# Editing a minibinder against a Lar family restriction alleviation protein

The target was a Lar family restriction alleviation protein from an unclassified Butyrivibrio.

Target sequence: MNVTRIEDDRLKPCPFCGEKPWLAQSYAKYGFCSSLDELPEGAEARENRGTEEDPSILWEMKTYRVKCGTSKCFGNHSQYYYLSIDEALKYWNNRV

Starting binder sequence: QSLMDMIRDLLEEIKNEPEFQEYFLMLQSWLAKLEAGAASRKEERDIEVRVYEIMTAVAEYRLQ

In silico complex, binder last:
């Protein structure tokens, strides 16, 4: 699977370790649909795993989440995947 | 590559990684069900989606 590191100056330091975080762009949401008309918004169609008469089209979505600069940091545990950079940033920076 | 082969490769990759112990147990359970022929077509698709999600999480961990 491909994961891309994105640097974004709007990210606040990790509240647990103080290191500069980064955005992981990946494909962490997947599914199957029976036609391109059923493709979820923002999804990218891949391979038809079914037949021409009974399609089962694999799709994936580009997803984003923030990773701490230190791999063992608590800040890297149990985060949701977001469908946009702005959502990932908002959730990360809105720490309570 | 078949779903079972993907699972076998993934199990080997994470077998010594404490952070992925829960994934390891889930993958073992899914592999056993698939090997027994006990999964419906829908179940196989659901498992395949979950396997892709785990592969992505492992790739993210390796990148840090």
């Amino acid at each position: 699977m491909n994961v891309t590191r994105i640097e974004d100056d709007r990210l606040k330091p990790c509240p647990f370790c103080g290191e500069k975080p980064w955005l992981a762009q990946s494909y962490a949401k997947y599914g199957f649909c029976s036609s391109l008309d059923e493709l979820p918004e923002g999804a990218e169609a891949r391979e038809n795993r079914g037949t021409e008469e009974d399609p089962s089209i694999l799709w994936e979505m580009k997803t984003y989440r923030v990773k701490c600069g230190t791999s063992k940091c608590f800040g890297n545990h149990s985060q949701y995947y977001y469908l946009s950079i702005d959502e990932a940033l908002k959730y990360w920076n809105n720490r309570v | 590559q078949s779903l079972m082969d993907m699972i076998r490769d993934l199990l080997e990759e994470i077998k010594n990684e404490p952070e992925f112990q829960e994934y390891f147990l889930m993958l073992q359970s899914w592999l056993a069900k698939l090997e027994a022929g006990a999964a419906s077509r829908k179940e196989e698709r659901d498992i395949e989606v979950r396997v892709y999600e785990i592969m992505t999480a492992v790739a993210e961990y390796r990148l840090q």

All structures and binding outcomes described here were computed predictions, not measurements.

## 1. Arg45→Phe, Glu48→Lys, Glu53→Arg and Thr56→Val

For this mutant, predicted affinity declined, and no reliable pose emerged. All four edits lay in the binder's third helix, where Arg45 and Thr56 had hydrogen-bonded to the target's backbone, Glu48 had paired with target Arg49, and Glu53 had only grazed the surface. Losing those polar partners and placing lysine near an arginine could both have hurt.

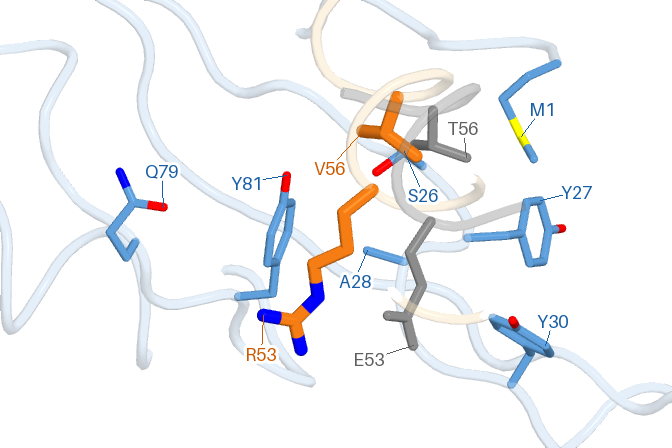
Thr56→Val and Glu53→Arg near target Tyr27, Ala28 and Tyr30, with old side chains gray, new ones orange and target residues blue. The close-ups each come from a single predicted structure, whose polar contacts are dashed; the description keeps to bonds found in a majority of the models.

## 2. Arg45→Lys and Glu48→Asn

Modelled with the target, this mutant was seemingly a weaker binder than the starting design and could not be placed with confidence. Both original side chains had rested on target Phe32 and made polar contacts with target Arg49. Lysine kept a positive charge but offered fewer hydrogen-bond donors, while asparagine could not form a salt bridge.

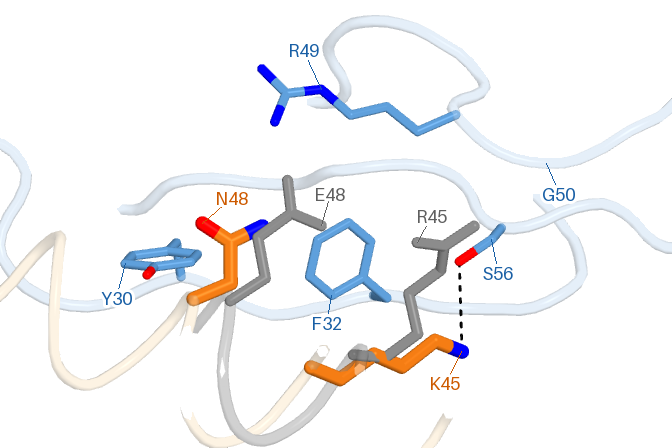
Arg45→Lys and Glu48→Asn beside target Phe32, Arg49 and Ser56.

## 3. Tyr52→Leu and Leu63→Ala

Together, these edits were predicted to boost binding, and the mutant became the running best. In the third helix, Leu52 kept the tyrosine's packing against target Tyr30 and Leu58 but gave up target Met1 and a hydrogen bond to target Arg49. In the binder's tail, Ala63 kept target Val3 and let go of Trp22.

Meanwhile, binder Glu48, Glu60 and Gln64 gained packing against target Arg49, Arg65 and Lys67, respectively. Smaller side chains may have let the helix settle better, though neither edit was tested alone.

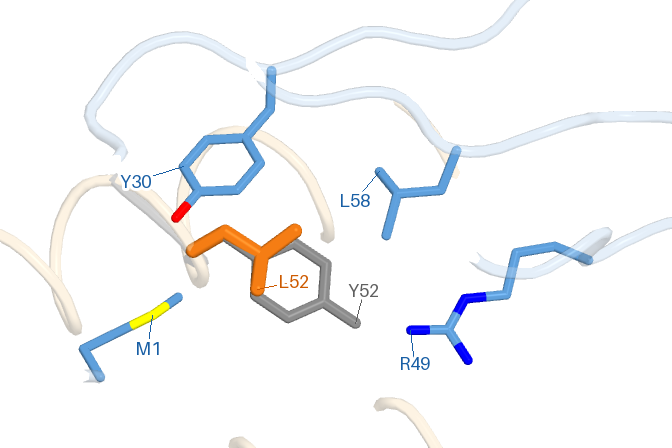
Tyr52→Leu among target Met1, Tyr30, Arg49 and Leu58.

## 4. Arg41→Tyr

This edit was expected to leave the binder less able to bind than the running best. Early in the third helix, Arg41 had formed a salt bridge with Asp54 in a target loop. Tyrosine hydrogen-bonded to target Ser56 instead, apparently a poor exchange for the charge pair, and binder Glu60 lost its packing on target Arg65.

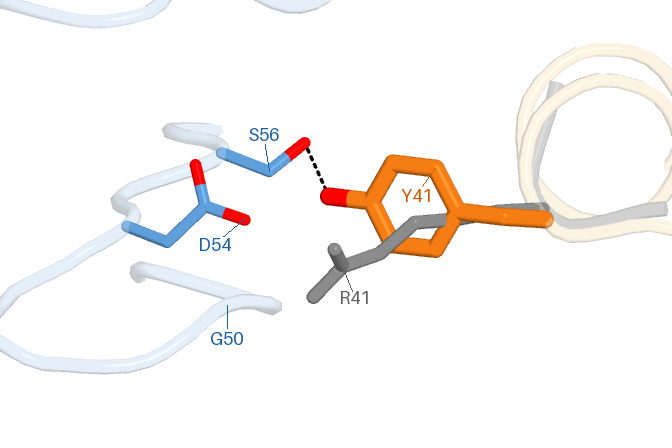
Arg41→Tyr near target Asp54 and Ser56.

## 5. Glu60→Met

For this mutant, computed affinity fell sharply, with no dependable pose. Near the end of the third helix, Glu60 had hydrogen-bonded to target Ser26, paired with target Arg65 and packed on target Val3. Methionine offered similar reach without the carboxylate, suggesting that the polar interactions mattered more than simply filling the space.

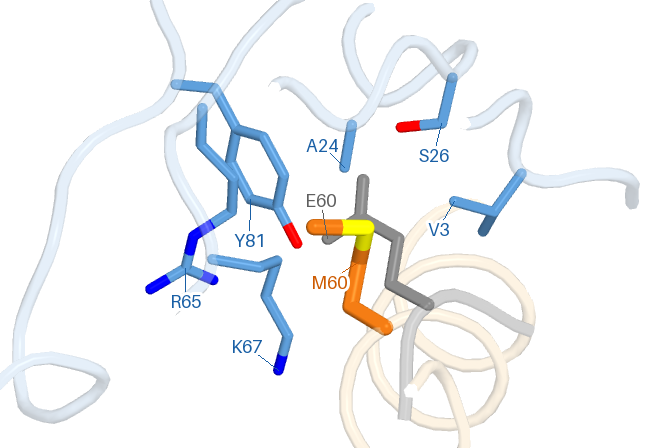
Glu60→Met near target Val3, Ser26, Arg65 and Lys67.

## 6. Val49→Met and Ala63→Met

In the modelled complex, this mutant appeared a much weaker binder, and its position was uncertain. The binder's Val49 had sat against target Tyr30 and Phe32, and Ala63 against target Val3. Both snug contacts received a long, flexible side chain, so this mutant alone could not show which was more sensitive.

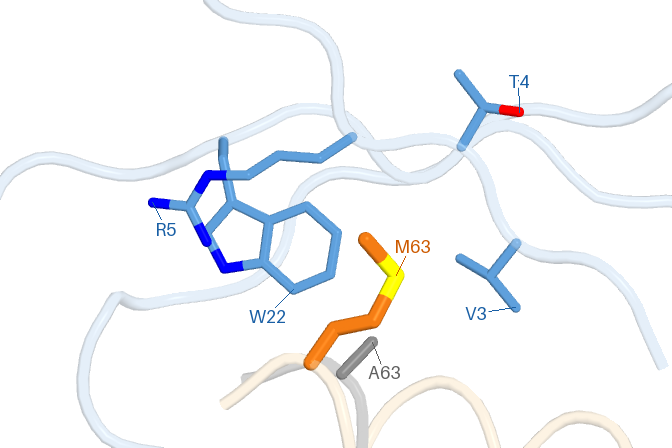
Ala63→Met near target Val3, Arg5 and Trp22.

## 7. Ala59→Leu and Ala63→Met

These edits were predicted to reduce binding. Leu59, late in the third helix, extended the alanine's contact with target Met1 to Val3, while Met63 reached target Trp22 as well as Val3. Binder Glu19 also gained a salt bridge to target Lys72, but Glu60 lost its packing on target Arg65.

The extra bulk may have nudged the helix off its preferred seat. Since a pose survived with Met63 here, Met49 became the likelier culprit in the previous mutant.

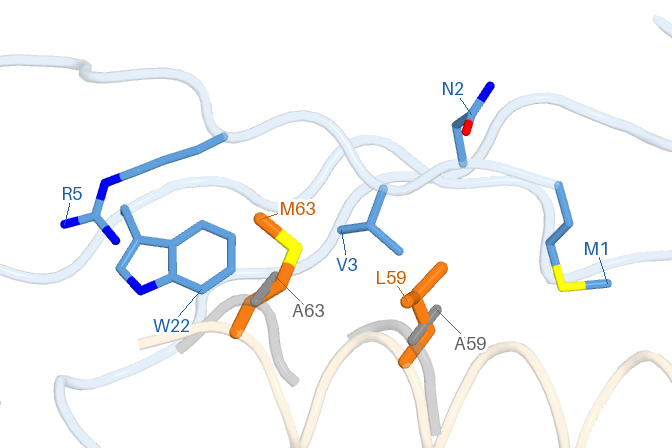
Ala63→Met and Ala59→Leu beside target Met1, Val3 and Trp22.

## 8. Ala63→Trp

This mutant was expected to be less able to bind the target. Tryptophan packed on target Val3, just as alanine had, and found no further partner. The contacts did not explain the decline, though it fitted a preference for a small residue here.

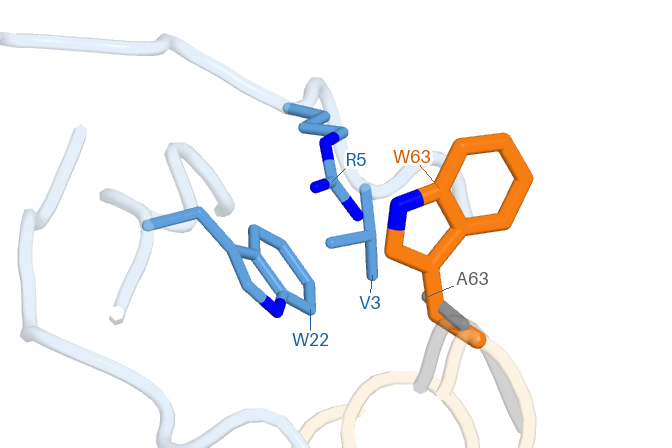
Ala63→Trp near target Val3, Arg5 and Trp22.

## 9. Arg45→Trp, Leu52→Phe, Ala59→Ile and Tyr61→Thr

For this mutant, predicted affinity dropped steeply, and no convincing complex formed. Three edits added bulk along the binding face, where Arg45 had met target Phe32 and Ser56, Leu52 target Tyr30 and Leu58, and Ala59 target Met1. Tyr61 had merely brushed target Ser71. Crowding was plausible, but could not be pinned on one edit.

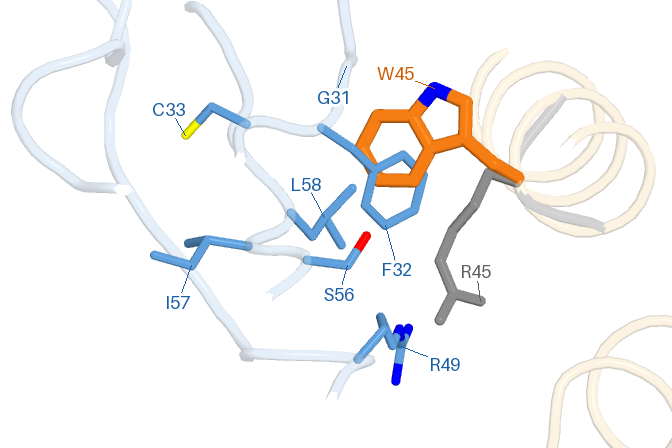
Arg45→Trp, laid onto the earlier design's pose, near target Phe32, Arg49 and Ser56.

## 10. Glu48→Pro

Modelled against the target, this mutant looked a far weaker binder and had no trustworthy pose. Glu48 had packed on target Phe32 and Arg49 and formed a salt bridge with the latter. Proline removed the charge and, lacking a backbone amide hydrogen, probably disrupted the binding helix too.

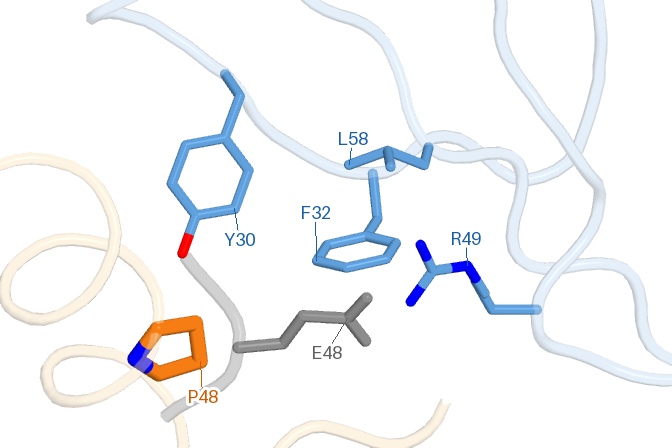
Glu48→Pro beside target Phe32 and Arg49.

## 11. Glu48→Val

In this binder, the edit reduced predicted binding. Valine kept the packing on target Phe32 and Arg49 and added target Leu58, but the salt bridge was gone, as was binder Glu60's packing on target Arg65. Every replacement so far at position 48 had removed the acid and fared worse, suggesting that hydrophobic contact could not stand in for it.

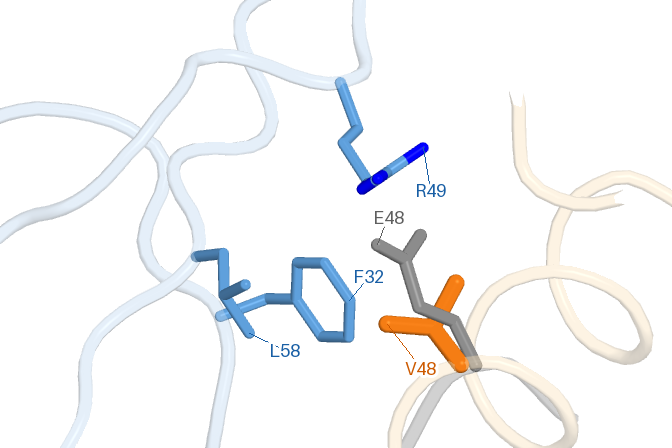
Glu48→Val among target Phe32, Arg49 and Leu58.

## 12. Gln64→Tyr

This edit was expected to leave the binder better able to bind, and it joined the running best. The binder's terminal glutamine had touched target Lys67 and Ser71. Tyrosine spread across target Trp22 and the stretch from Lys67 to Ser71, hydrogen-bonding to the Cys68 backbone and to Asn76.

A broad ring with a polar tip seemed to suit this mixed surface. Binder Glu60 also traded its packing on target Arg65 for an additional salt bridge, to target Lys67.

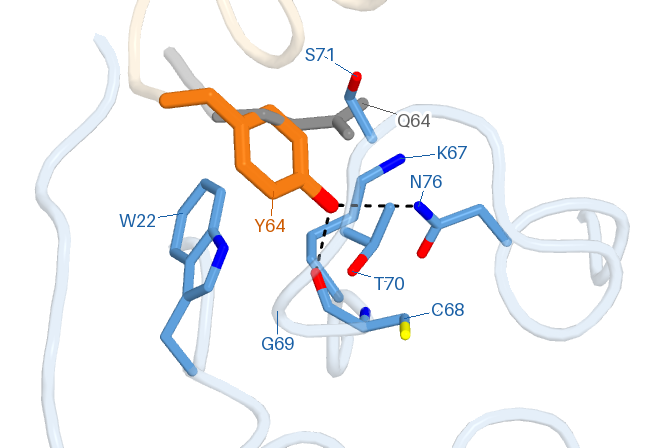
Gln64→Tyr against target Trp22, Lys67, Cys68, Ser71 and Asn76.

## 13. Glu60→Tyr and Tyr64→Asn

For this mutant, computed affinity declined greatly, leaving no credible pose. Tyr60 could not replace the salt bridges to target Arg65 and Lys67, and Asn64 was too small to cover the tyrosine's patch. Given the methionine result, losing the acid at position 60 may have been enough by itself.

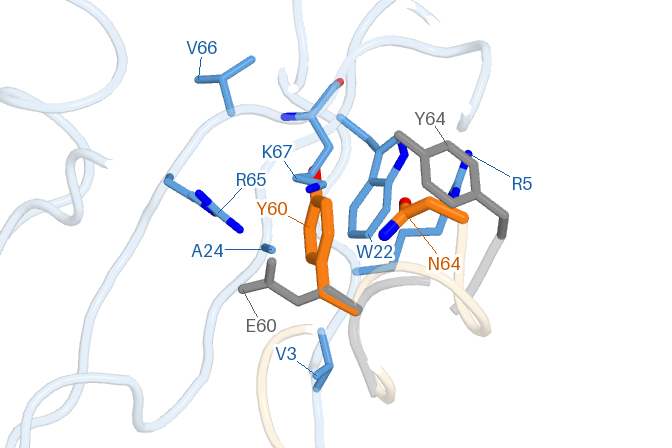
Glu60→Tyr and Tyr64→Asn, laid onto the earlier design's pose, near target Trp22, Arg65 and Lys67.

## 14. Arg41→Leu and Val49→Phe

As modelled, this mutant was seemingly a much weaker binder. Leu41 lost the salt bridge to target Asp54 and found no lasting partner. Phe49 still packed on target Tyr30 and Phe32, and gained a backbone hydrogen bond to Tyr30.

However, binder Glu48 left target Phe32, Leu52 left target Leu58, and Thr56 lost its bond to the target's Tyr27 backbone. The large ring may have shifted the helix just as its anchor at position 41 was removed.

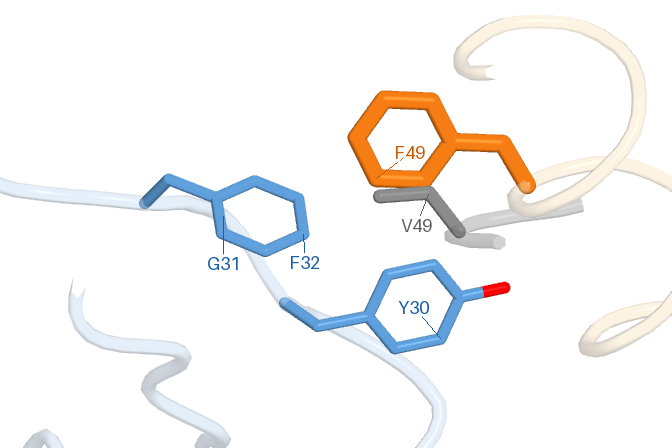
Val49→Phe against target Tyr30, Gly31 and Phe32.

## 15. Arg45→His and Glu60→Asp

This pair was predicted to boost binding and was carried forward. His45 kept the arginine's contact with target Phe32 and hydrogen bond to target Ser56, and now packed on that serine too. Asp60 retained the salt bridge to target Arg65 and packed on Arg65 and Tyr81. It gave up the bond to target Ser26 and swapped the Lys67 salt bridge for a backbone hydrogen bond.

Binder Arg41 gained a bond to the target's Pro55 backbone, while Tyr64 slipped off target Trp22. Both edits kept the key polar interactions in a more compact side chain, which may explain their joint benefit.

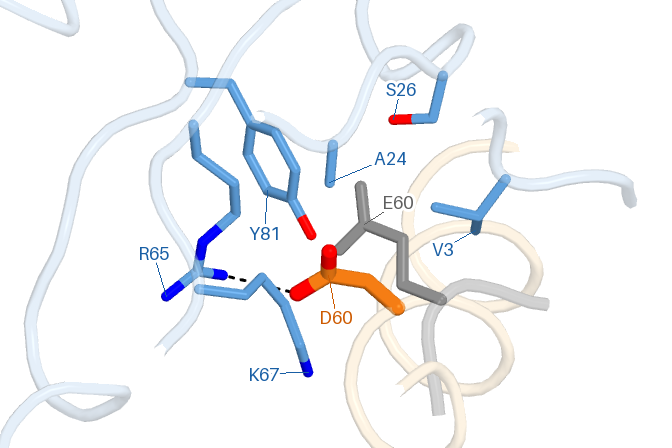
Glu60→Asp near target Ser26, Arg65, Lys67 and Tyr81.

## 16. Glu22→His

This edit was expected to leave the binder less able to bind. Position 22 lay in the binder's second helix, and neither side chain held a contact with the target. Binder Tyr64 actually regained contacts with target Lys67, Ser71 and Asn76, so the interface offered no explanation.

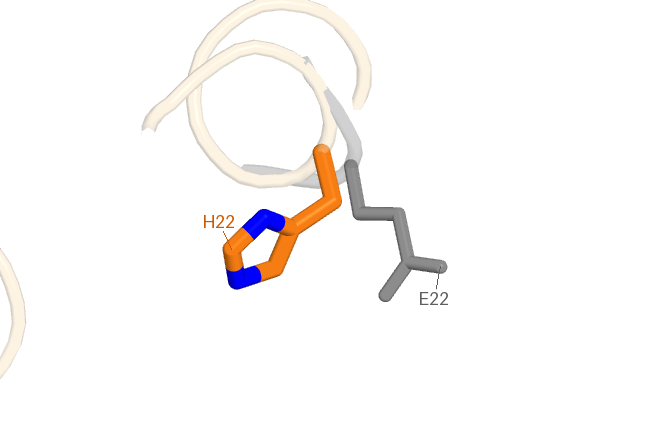
Glu22→His, with no target residue close enough to be drawn.

## 17. Gln21→Ala, Leu25→Ser, Val49→Ile and Ala57→Asp

For this mutant, predicted affinity improved, making it the running best. Positions 21 and 25, in the second helix, had no steady hold on the target before or after. Ile49 kept valine's packing on target Tyr30 and Phe32 and added Gly31. Asp57 hydrogen-bonded to target Tyr81, which alanine had scarcely reached.

Binder Thr56 also gained a hydrogen bond to target Tyr30, and Asp60 a salt bridge to target Lys67. The two interface edits were plausible contributors, but none of the four was isolated.

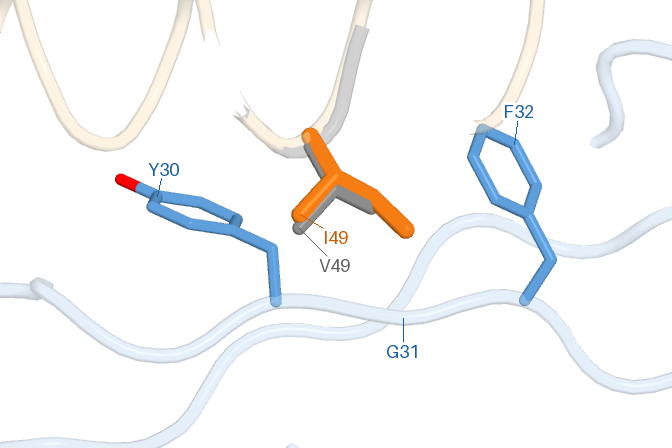
Val49→Ile against target Tyr30, Gly31 and Phe32.

## 18. Ile49→Met

In complex with the target, this mutant was modelled as a far weaker binder, without a well-defined pose. Isoleucine had fitted against target Tyr30, Gly31 and Phe32. Methionine was similarly hydrophobic but longer and unbranched, so shape probably mattered, in keeping with the earlier methionine and phenylalanine mutants.

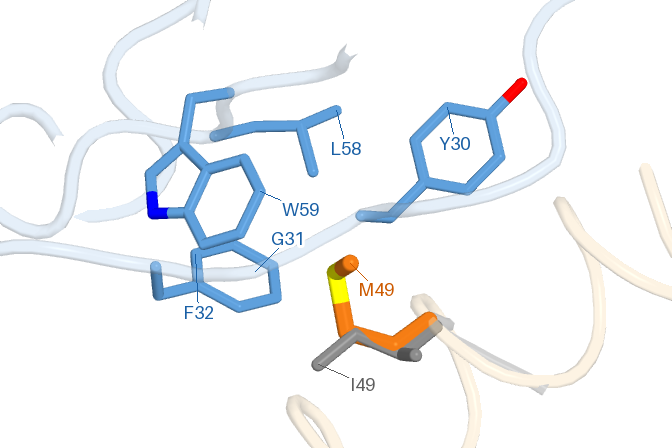
Ile49→Met, laid onto the earlier design's pose, near target Tyr30, Gly31 and Phe32.

## The final design and what the target wants

The best design was mutant 17, predicted to bind far better than the start, with a confidently modelled interface. It carried Gln21→Ala, Leu25→Ser, Arg45→His, Val49→Ile, Tyr52→Leu, Ala57→Asp, Glu60→Asp, Leu63→Ala and Gln64→Tyr.

Final binder sequence: QSLMDMIRDLLEEIKNEPEFAEYFSMLQSWLAKLEAGAASRKEEHDIEIRVLEIMTDVADYRAY

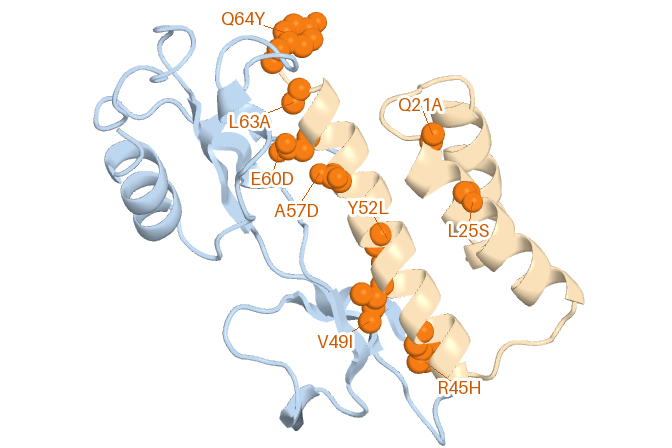
The final complex, with the target pale blue, the binder pale orange and side chains that differ from the start as orange spheres.

The predictions favored a helix held by complementary charges: arginine at binder position 41 for target Asp54, glutamate at 48 for target Arg49, and an acid at 60 for target Arg65 and Lys67. Around these, they favored valine or isoleucine at 49 and leucine at 52 against the target's patch of Tyr30, Phe32 and Leu58. Polar support came from binder His45, Thr56 and Asp57, facing target Ser56, Tyr27 and Tyr81, respectively, though their separate contributions were untested.

Near target Met1 and Val3, the predictions favored alanine at binder positions 59 and 63. Tyrosine at 64 helped when introduced, but was not a steady contact in the final model. The changes to avoid were removing the anchoring charges, putting proline in the binding helix, and placing long or bulky side chains at 49, 59 or 63, even when they added contacts.